Mutating a nanobody against a bacterial addiction module antitoxin

The starting design was a 124-residue nanobody, modelled with all three CDR loops against a largely helical face of its target, a bacterial addiction module antitoxin.

Target: MAKYKITVTKTAEKTLFRLPKEIIPKIIAAIQALADNPYPSGCRKLSGHENIFRIRVQTYRIIYEVVKDTIEIIVLKVGHRKDVYR

Starting nanobody: QVQLVESGGGLVQAGGSLTLSCVASGRTSRTNDIGWFRQAPGKEREFVAAINLFTGKINYADSVKGRFTISRDDAKNTVYLQMNSLKPEETAVYYCAAKLKITVEFGPEDFDYWGQGTQVTVSS

Predicted starting complex, target first:
């Protein structure tokens, strides 16, 4: 399986580093694992979007797009589950 | 900004060992990886090894696996490259580099900050 190229938007990056210090490593590990498997166990497609998914890390969520044509993952948002869907 | 200072380079005979150090300073809290590249005369910089400062994941170039070890000492903001069983073709300037991007690629273009380099010469 081809390894996906990961891009993290500036918005997602800023919110990532504002998260609690203990969660940041776990979020980074989860993002980087998407390069090997864009659909990890427990990922879910967002309603109304064909190529946008979310994964969970504790009470936090990572929202990302899978671009199969170019073998890319774009991390769009990172945040607490209560905030990330707005 | 991140400043990187390499040390530990020198002259060693083939089959010998050296340990390089890279001291990082400045705003290191967002640095994802610190790693090593090398550049022989007339050649492009090539990736050697990197360690992720958040996850601890280590990546080696195939040519050095089993002979080189990257490690870190967070209290000293220092990353080490232990080089064993050195070969003459590993003569190069070795650069420490820092990657702030959360990507998984290790090309020179993926790294944001660079040290000045330390010379390693491996004699026959």
């Amino acid at each position: 399986m081809a390894k996906y190229k990961i891009t993290v938007t500036k918005t997602a990056e800023k919110t990532l580093f504002r998260l609690p210090k203990e969660i940041i490593p776990k979020i980074i590990a989860a993002i980087q694992a998407l390069a090997d498997n864009p659909y990890p166990s427990g990922c879910r497609k967002l309603s109304g979007h064909e190529n946008i998914f979310r994964i969970r890390v504790q009470t936090y969520r990572i929202i990302y797009e899978v671009v199969k044509d170019t073998i890319e993952i774009i991390v769009l948002k990172v945040g607490h589950r209560k905030d990330v869907y707005r | 900004q991140v400043q990187l200072v390499e040390s530990g380079g020198g002259l060693v005979q083939a089959g010998g060992s050296l340990t390089l150090s890279c001291v990082a300073s400045g705003r290191t809290s967002r640095t994802n990886d610190i790693g090593w590249f090398r550049q022989a005369p007339g050649k492009e910089r090539e990736f050697v090894a990197a360690i992720n400062l958040f996850t601890g994941k280590i990546n080696y170039a195939d040519s050095v696996k089993g002979r080189f070890t990257i490690s870190r000492d967070d209290a000293k903001n220092t990353v080490y490259l232990q080089m064993n069983s050195l070969k003459p073709e590993e003569t190069a300037v070795y650069y420490c580099a820092a990657k702030l991007k959360i990507t998984v690629e290790f090309g020179p273009e993926d790294f944001d900050y660079w040290g000045q380099g330390t010379q390693v010469t491996v004699s026959s």

Residues are numbered sequentially along each chain, without an antibody numbering scheme. All structures were computed, and every effect on binding was judged from those models rather than measured.

In CDR1, R30 lay against target F17. In CDR2, F54 covered a hydrophobic patch of target F17, I24, P25 and I28, while T55 rested on target A29. In CDR3, I102 met target V8, F17 and I28, and V104 met target Q32 and A35. The backbones of binder I102 and T103 hydrogen-bonded to target Q32. Each round mutated the running best, initially this design.

Round 1. R30Y came out far behind in the prediction. The tyrosine leaned on target F17 just as the arginine had, so the contacts did not explain the loss. Arginine's charge or flexibility may have mattered.

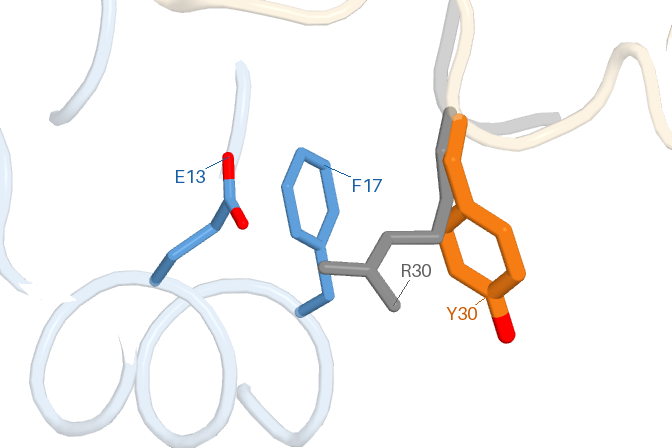
R30Y near target E13 and F17, with the old side chain gray, the new one orange and target residues blue, as in all close-ups. Dashes in these pictures mark polar contacts in a single prediction; only those that persist from model to model count as bonds in the text.

Round 2. N52D+F54L fell far behind, and the complex could not be modelled reliably. Binder N52 had grazed target Q32, and F54 had covered the hydrophobic patch. A smaller leucine might cover it less well, and aspartate added a charge nearby, but their effects could not be separated.

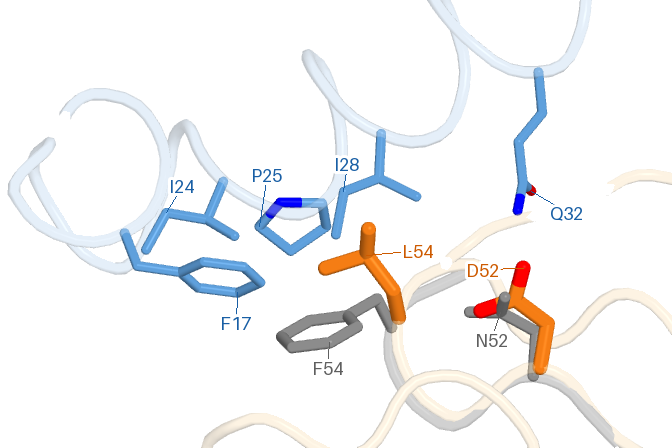
N52D+F54L laid onto the earlier pose, with target F17, I24, P25, I28 and Q32.

Round 3. With R30F+N32L, the prediction put the design far behind and gave it no dependable placement. Binder R30 had lain on target F17, and binder N32 had brushed target I28 and Q32. Both polar side chains became hydrophobic at once, so neither could be singled out.

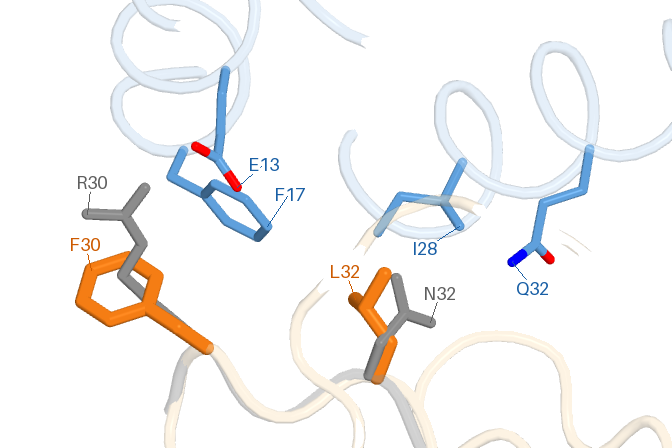
R30F+N32L with target E13, F17, I28 and Q32.

Round 4. R30K+I102N also ended far behind, with the binding geometry uncertain. Lysine kept the positive charge at binder position 30, while asparagine put a polar amide where isoleucine had met target V8, F17 and I28. That mismatch was a plausible cause, although the lysine was never tested alone.

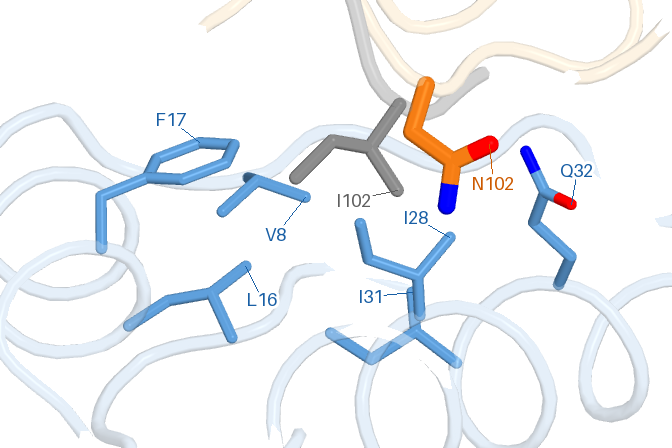
I102N laid onto the earlier pose, with target V8, L16, F17, I28, I31 and Q32.

Round 5. N32D left the design far behind in the prediction. Where the asparagine had only brushed target I28 and Q32, the aspartate formed a hydrogen bond to Q32. Placing a charge near the hydrophobic I28 may have cost more than that bond returned.

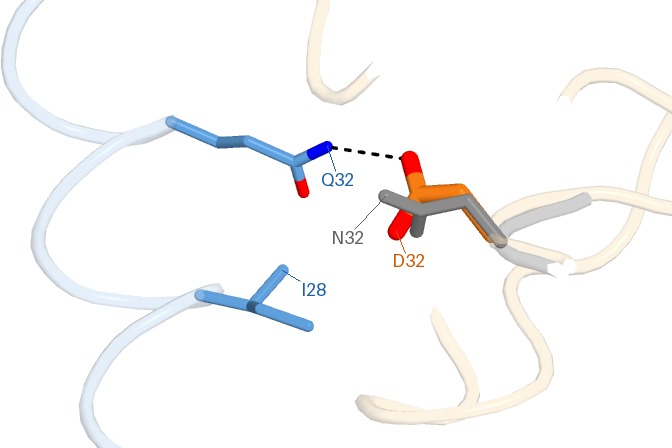
N32D beside target I28 and Q32.

Round 6. I102R+T103G came out far behind, and the model could not settle how the chains met. Both original residues had bonded to target Q32 through their backbones, and I102 had supplied hydrophobic contacts too. A long, charged arginine probably suited that surface poorly, though the glycine's share was unknown.

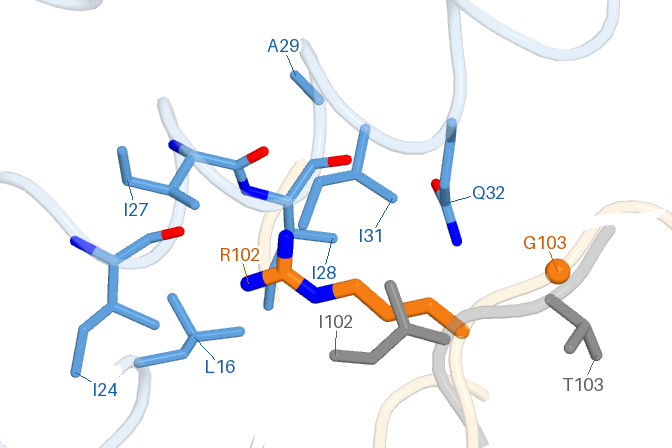
I102R+T103G laid onto the earlier pose, with target L16, I24, I27, I28, A29, I31 and Q32.

Round 7. N52L alone put the design far behind, without a trustworthy modelled complex. The asparagine's light touch on target Q32 hardly explained so large a loss. Its amide, which leucine lacks, may have supported the CDR2 loop or suited the neighbouring glutamine.

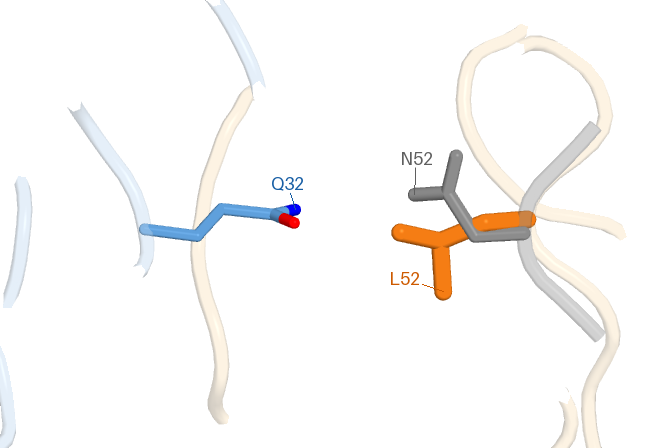
N52L beside target Q32.

Round 8. For R30F by itself, the prediction was again far behind. Phenylalanine kept the arginine's contact with target F17, as tyrosine had, so offering a ring to that aromatic residue was evidently not enough. This mutation alone could have accounted for the loss in round 3.

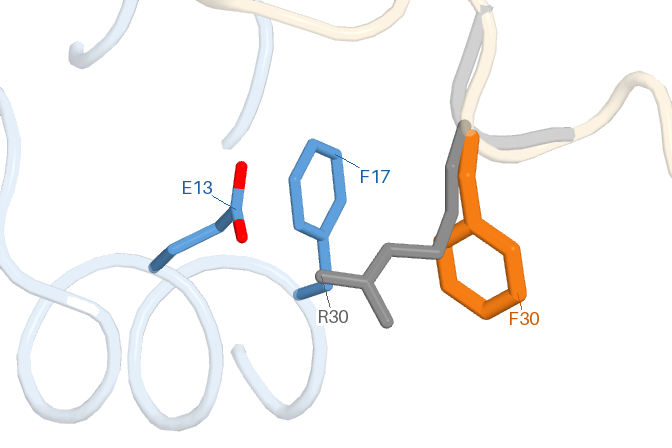
R30F near target E13 and F17.

Round 9. T31V+T103G came out ahead in the prediction and became the running best. Binder position 31 had no consistent contact with the target before or after. G103 gave up the threonine's backbone bond to target Q32 and only grazed target I6 and Q32, while binder I102 lost its contact with target F17. These changes did not explain the gain. Glycine may have let CDR3 relax, but neither mutation was tested alone.

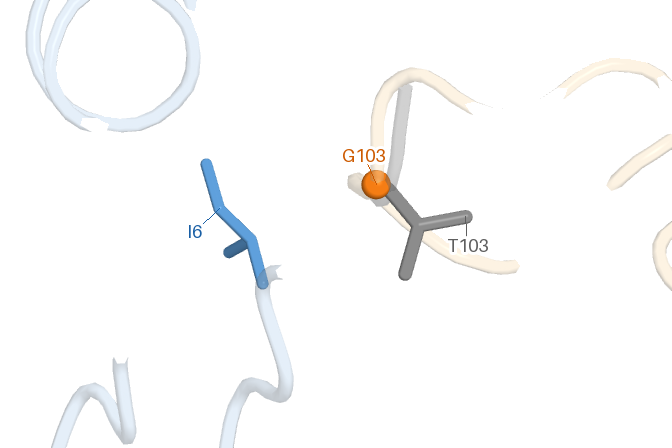
T103G beside target I6.

Round 10. N32I moved the design ahead in the prediction and was carried forward with T31V+T103G. The isoleucine lightly touched target I28 and Q32, as the asparagine had, and also reached F17. Elsewhere, binder N52 gained a hydrogen bond to target Q32. A branched hydrophobic residue seemed to suit this edge of the patch, where aspartate had fared badly, and may have helped position CDR2.

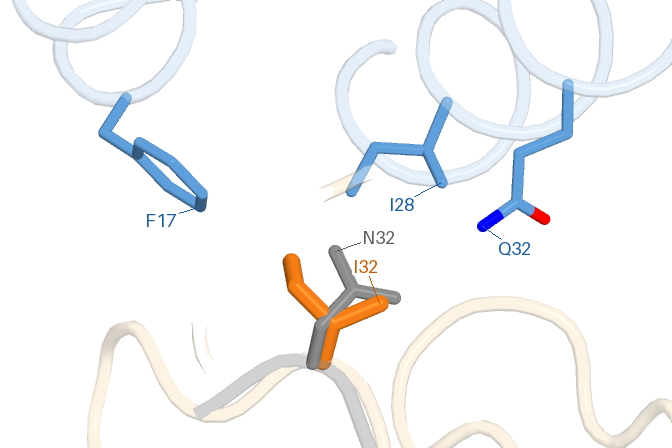
N32I with target F17, I28 and Q32.

Round 11. I102R+G103L landed far behind the new running best, with no credible docking. Binder I102 by then rested on target V8 and I31 and still bonded to Q32 through its backbone, while G103 grazed target I6 and Q32. Arginine again brought charge to a hydrophobic site, and leucine may have crowded the loop.

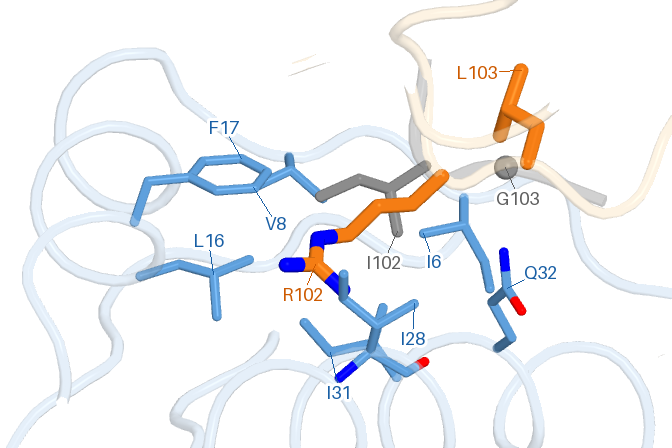
I102R+G103L laid onto the earlier pose, with target I6, V8, L16, F17, I28, I31 and Q32.

Round 12. I102S came out far behind in the prediction, and its position on the target was unresolved. This mutation isolated binder position 102. Serine could in principle make the same backbone bond to target Q32, so the likely loss was isoleucine's hydrophobic bulk against target V8 and I31.

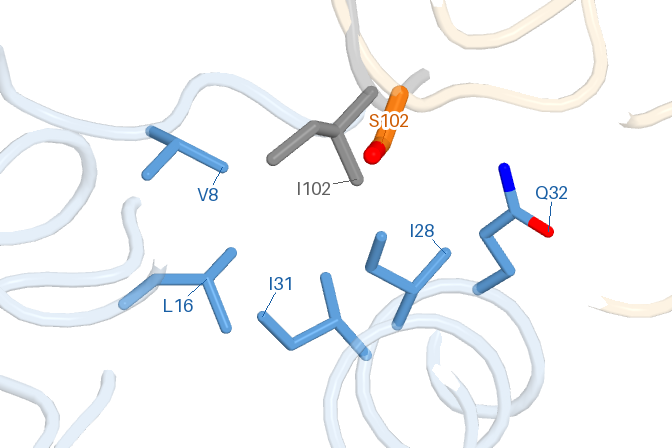
I102S laid onto the earlier pose, with target V8, L16, I28, I31 and Q32.

Round 13. I32F+I102R dropped far behind and yielded no reliable complex. Phenylalanine might have been too large where binder I32 had skimmed target F17, I28 and Q32. However, every design carrying R102 had fared this poorly, so the round said little about the ring.

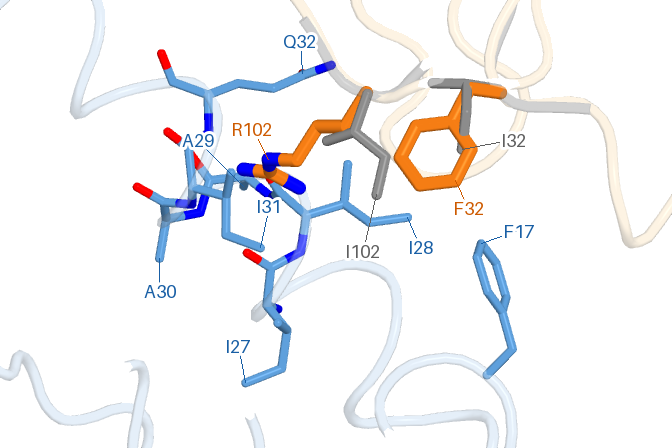
I32F+I102R laid onto the earlier pose, with target F17, I27, I28, A29, A30, I31 and Q32.

Round 14. R30Y, tried on the current running best, came out behind in the prediction, though by less than in round 1. In this background, binder R30 formed a salt bridge with target E13 as well as lying on F17. Tyrosine retained only the F17 contact, which suggested that the positive charge contributed.

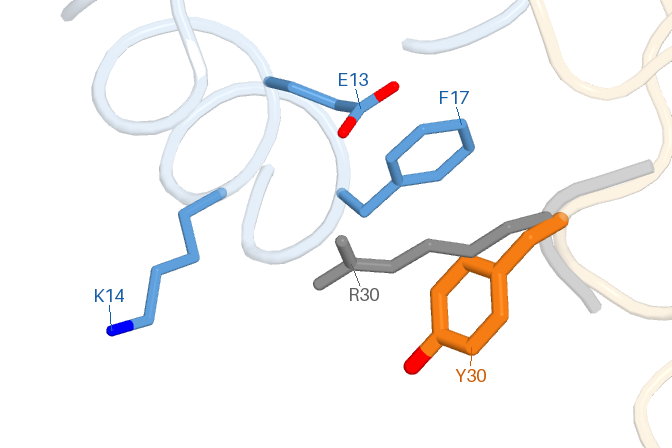
R30Y with target E13, K14 and F17.

Round 15. The prediction placed G103S+E105T behind. Serine restored a backbone bond from binder position 103 to target Q32, and binder I102 gained contact with that glutamine. Meanwhile, T105 lost the glutamate's faint contacts with target Y4, K5 and I6. The cost may have come from losing glycine's flexibility or the negative charge near target K5.

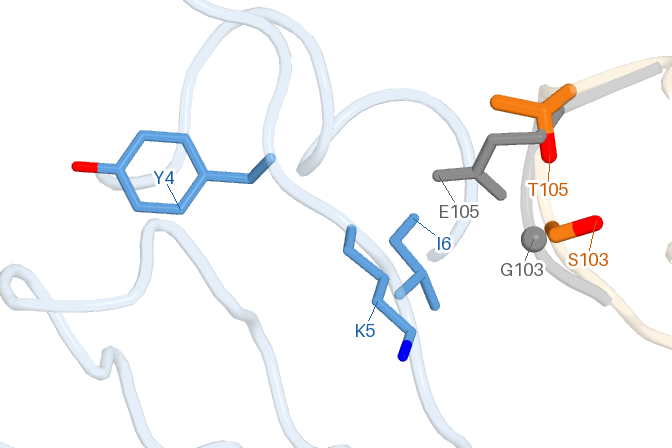
G103S+E105T with target Y4, K5 and I6.

Round 16. I102T+G103H finished far behind, and the modelled arrangement was unreliable. Threonine is branched like isoleucine but smaller and more polar, probably a poor match for target V8 and I31. Histidine also added bulk where glycine had grazed target I6 and Q32, so either mutation could have contributed.

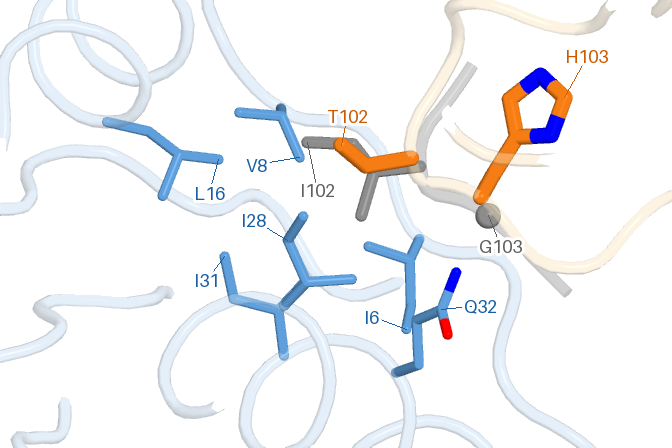
I102T+G103H with target I6, V8, L16, I28, I31 and Q32.

Round 17. L100N+I102F came out about level in the prediction, and the running best stayed. N100 lost the leucine's slight contact with target E13. F102 kept the contact with target V8 and the backbone bond to Q32, and traded target I31 for E13, L16, F17 and I28. The site appeared to accept a larger hydrophobic side chain, although any benefit could have been masked by L100N.

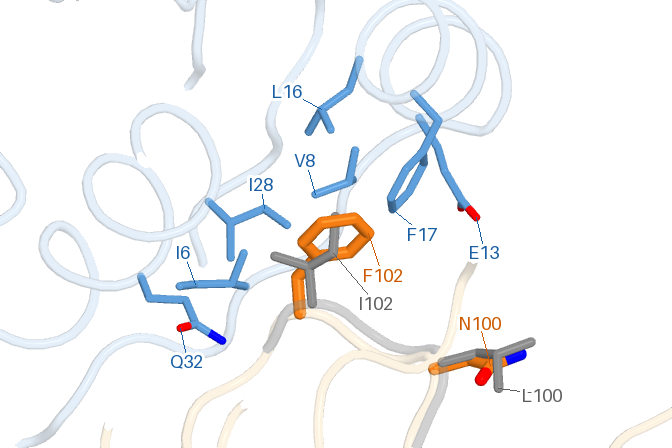
L100N+I102F with target I6, V8, E13, L16, F17, I28 and Q32.

The best design overall was that of round 10, carrying T31V+N32I+T103G. It stood far ahead of the start in the prediction, and its interface was modelled with confidence.

Final nanobody: QVQLVESGGGLVQAGGSLTLSCVASGRTSRVIDIGWFRQAPGKEREFVAAINLFTGKINYADSVKGRFTISRDDAKNTVYLQMNSLKPEETAVYYCAAKLKIGVEFGPEDFDYWGQGTQVTVSS

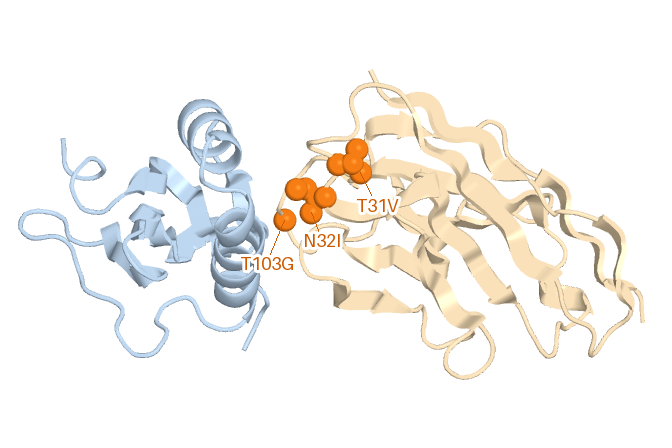
The whole final complex, with the target pale blue, the binder pale orange and the side chains that differ from the start as orange spheres.

The predictions favored a binder that covered this target's hydrophobic face and supplied polar partners for target E13 and Q32. Binder position 102 needed a sizeable hydrophobic side chain near target V8 and I31, with its backbone bonded to Q32. Binder F54 covered target F17, I24, P25 and I28, though it was never mutated alone, while the untested T55 and V104 met target A29 and A35, respectively. Arginine was favored at binder position 30, reaching target E13 and F17, and asparagine at 52, bonding to target Q32. Isoleucine suited binder position 32, and valine at 31 and glycine at 103 were favored as a pair.

The predictions argued against polar or charged side chains at binder position 102, aromatic rings at 30, aspartate at 32 and leucine at 52. An added hydrogen bond to target Q32 did not by itself ensure better predicted binding.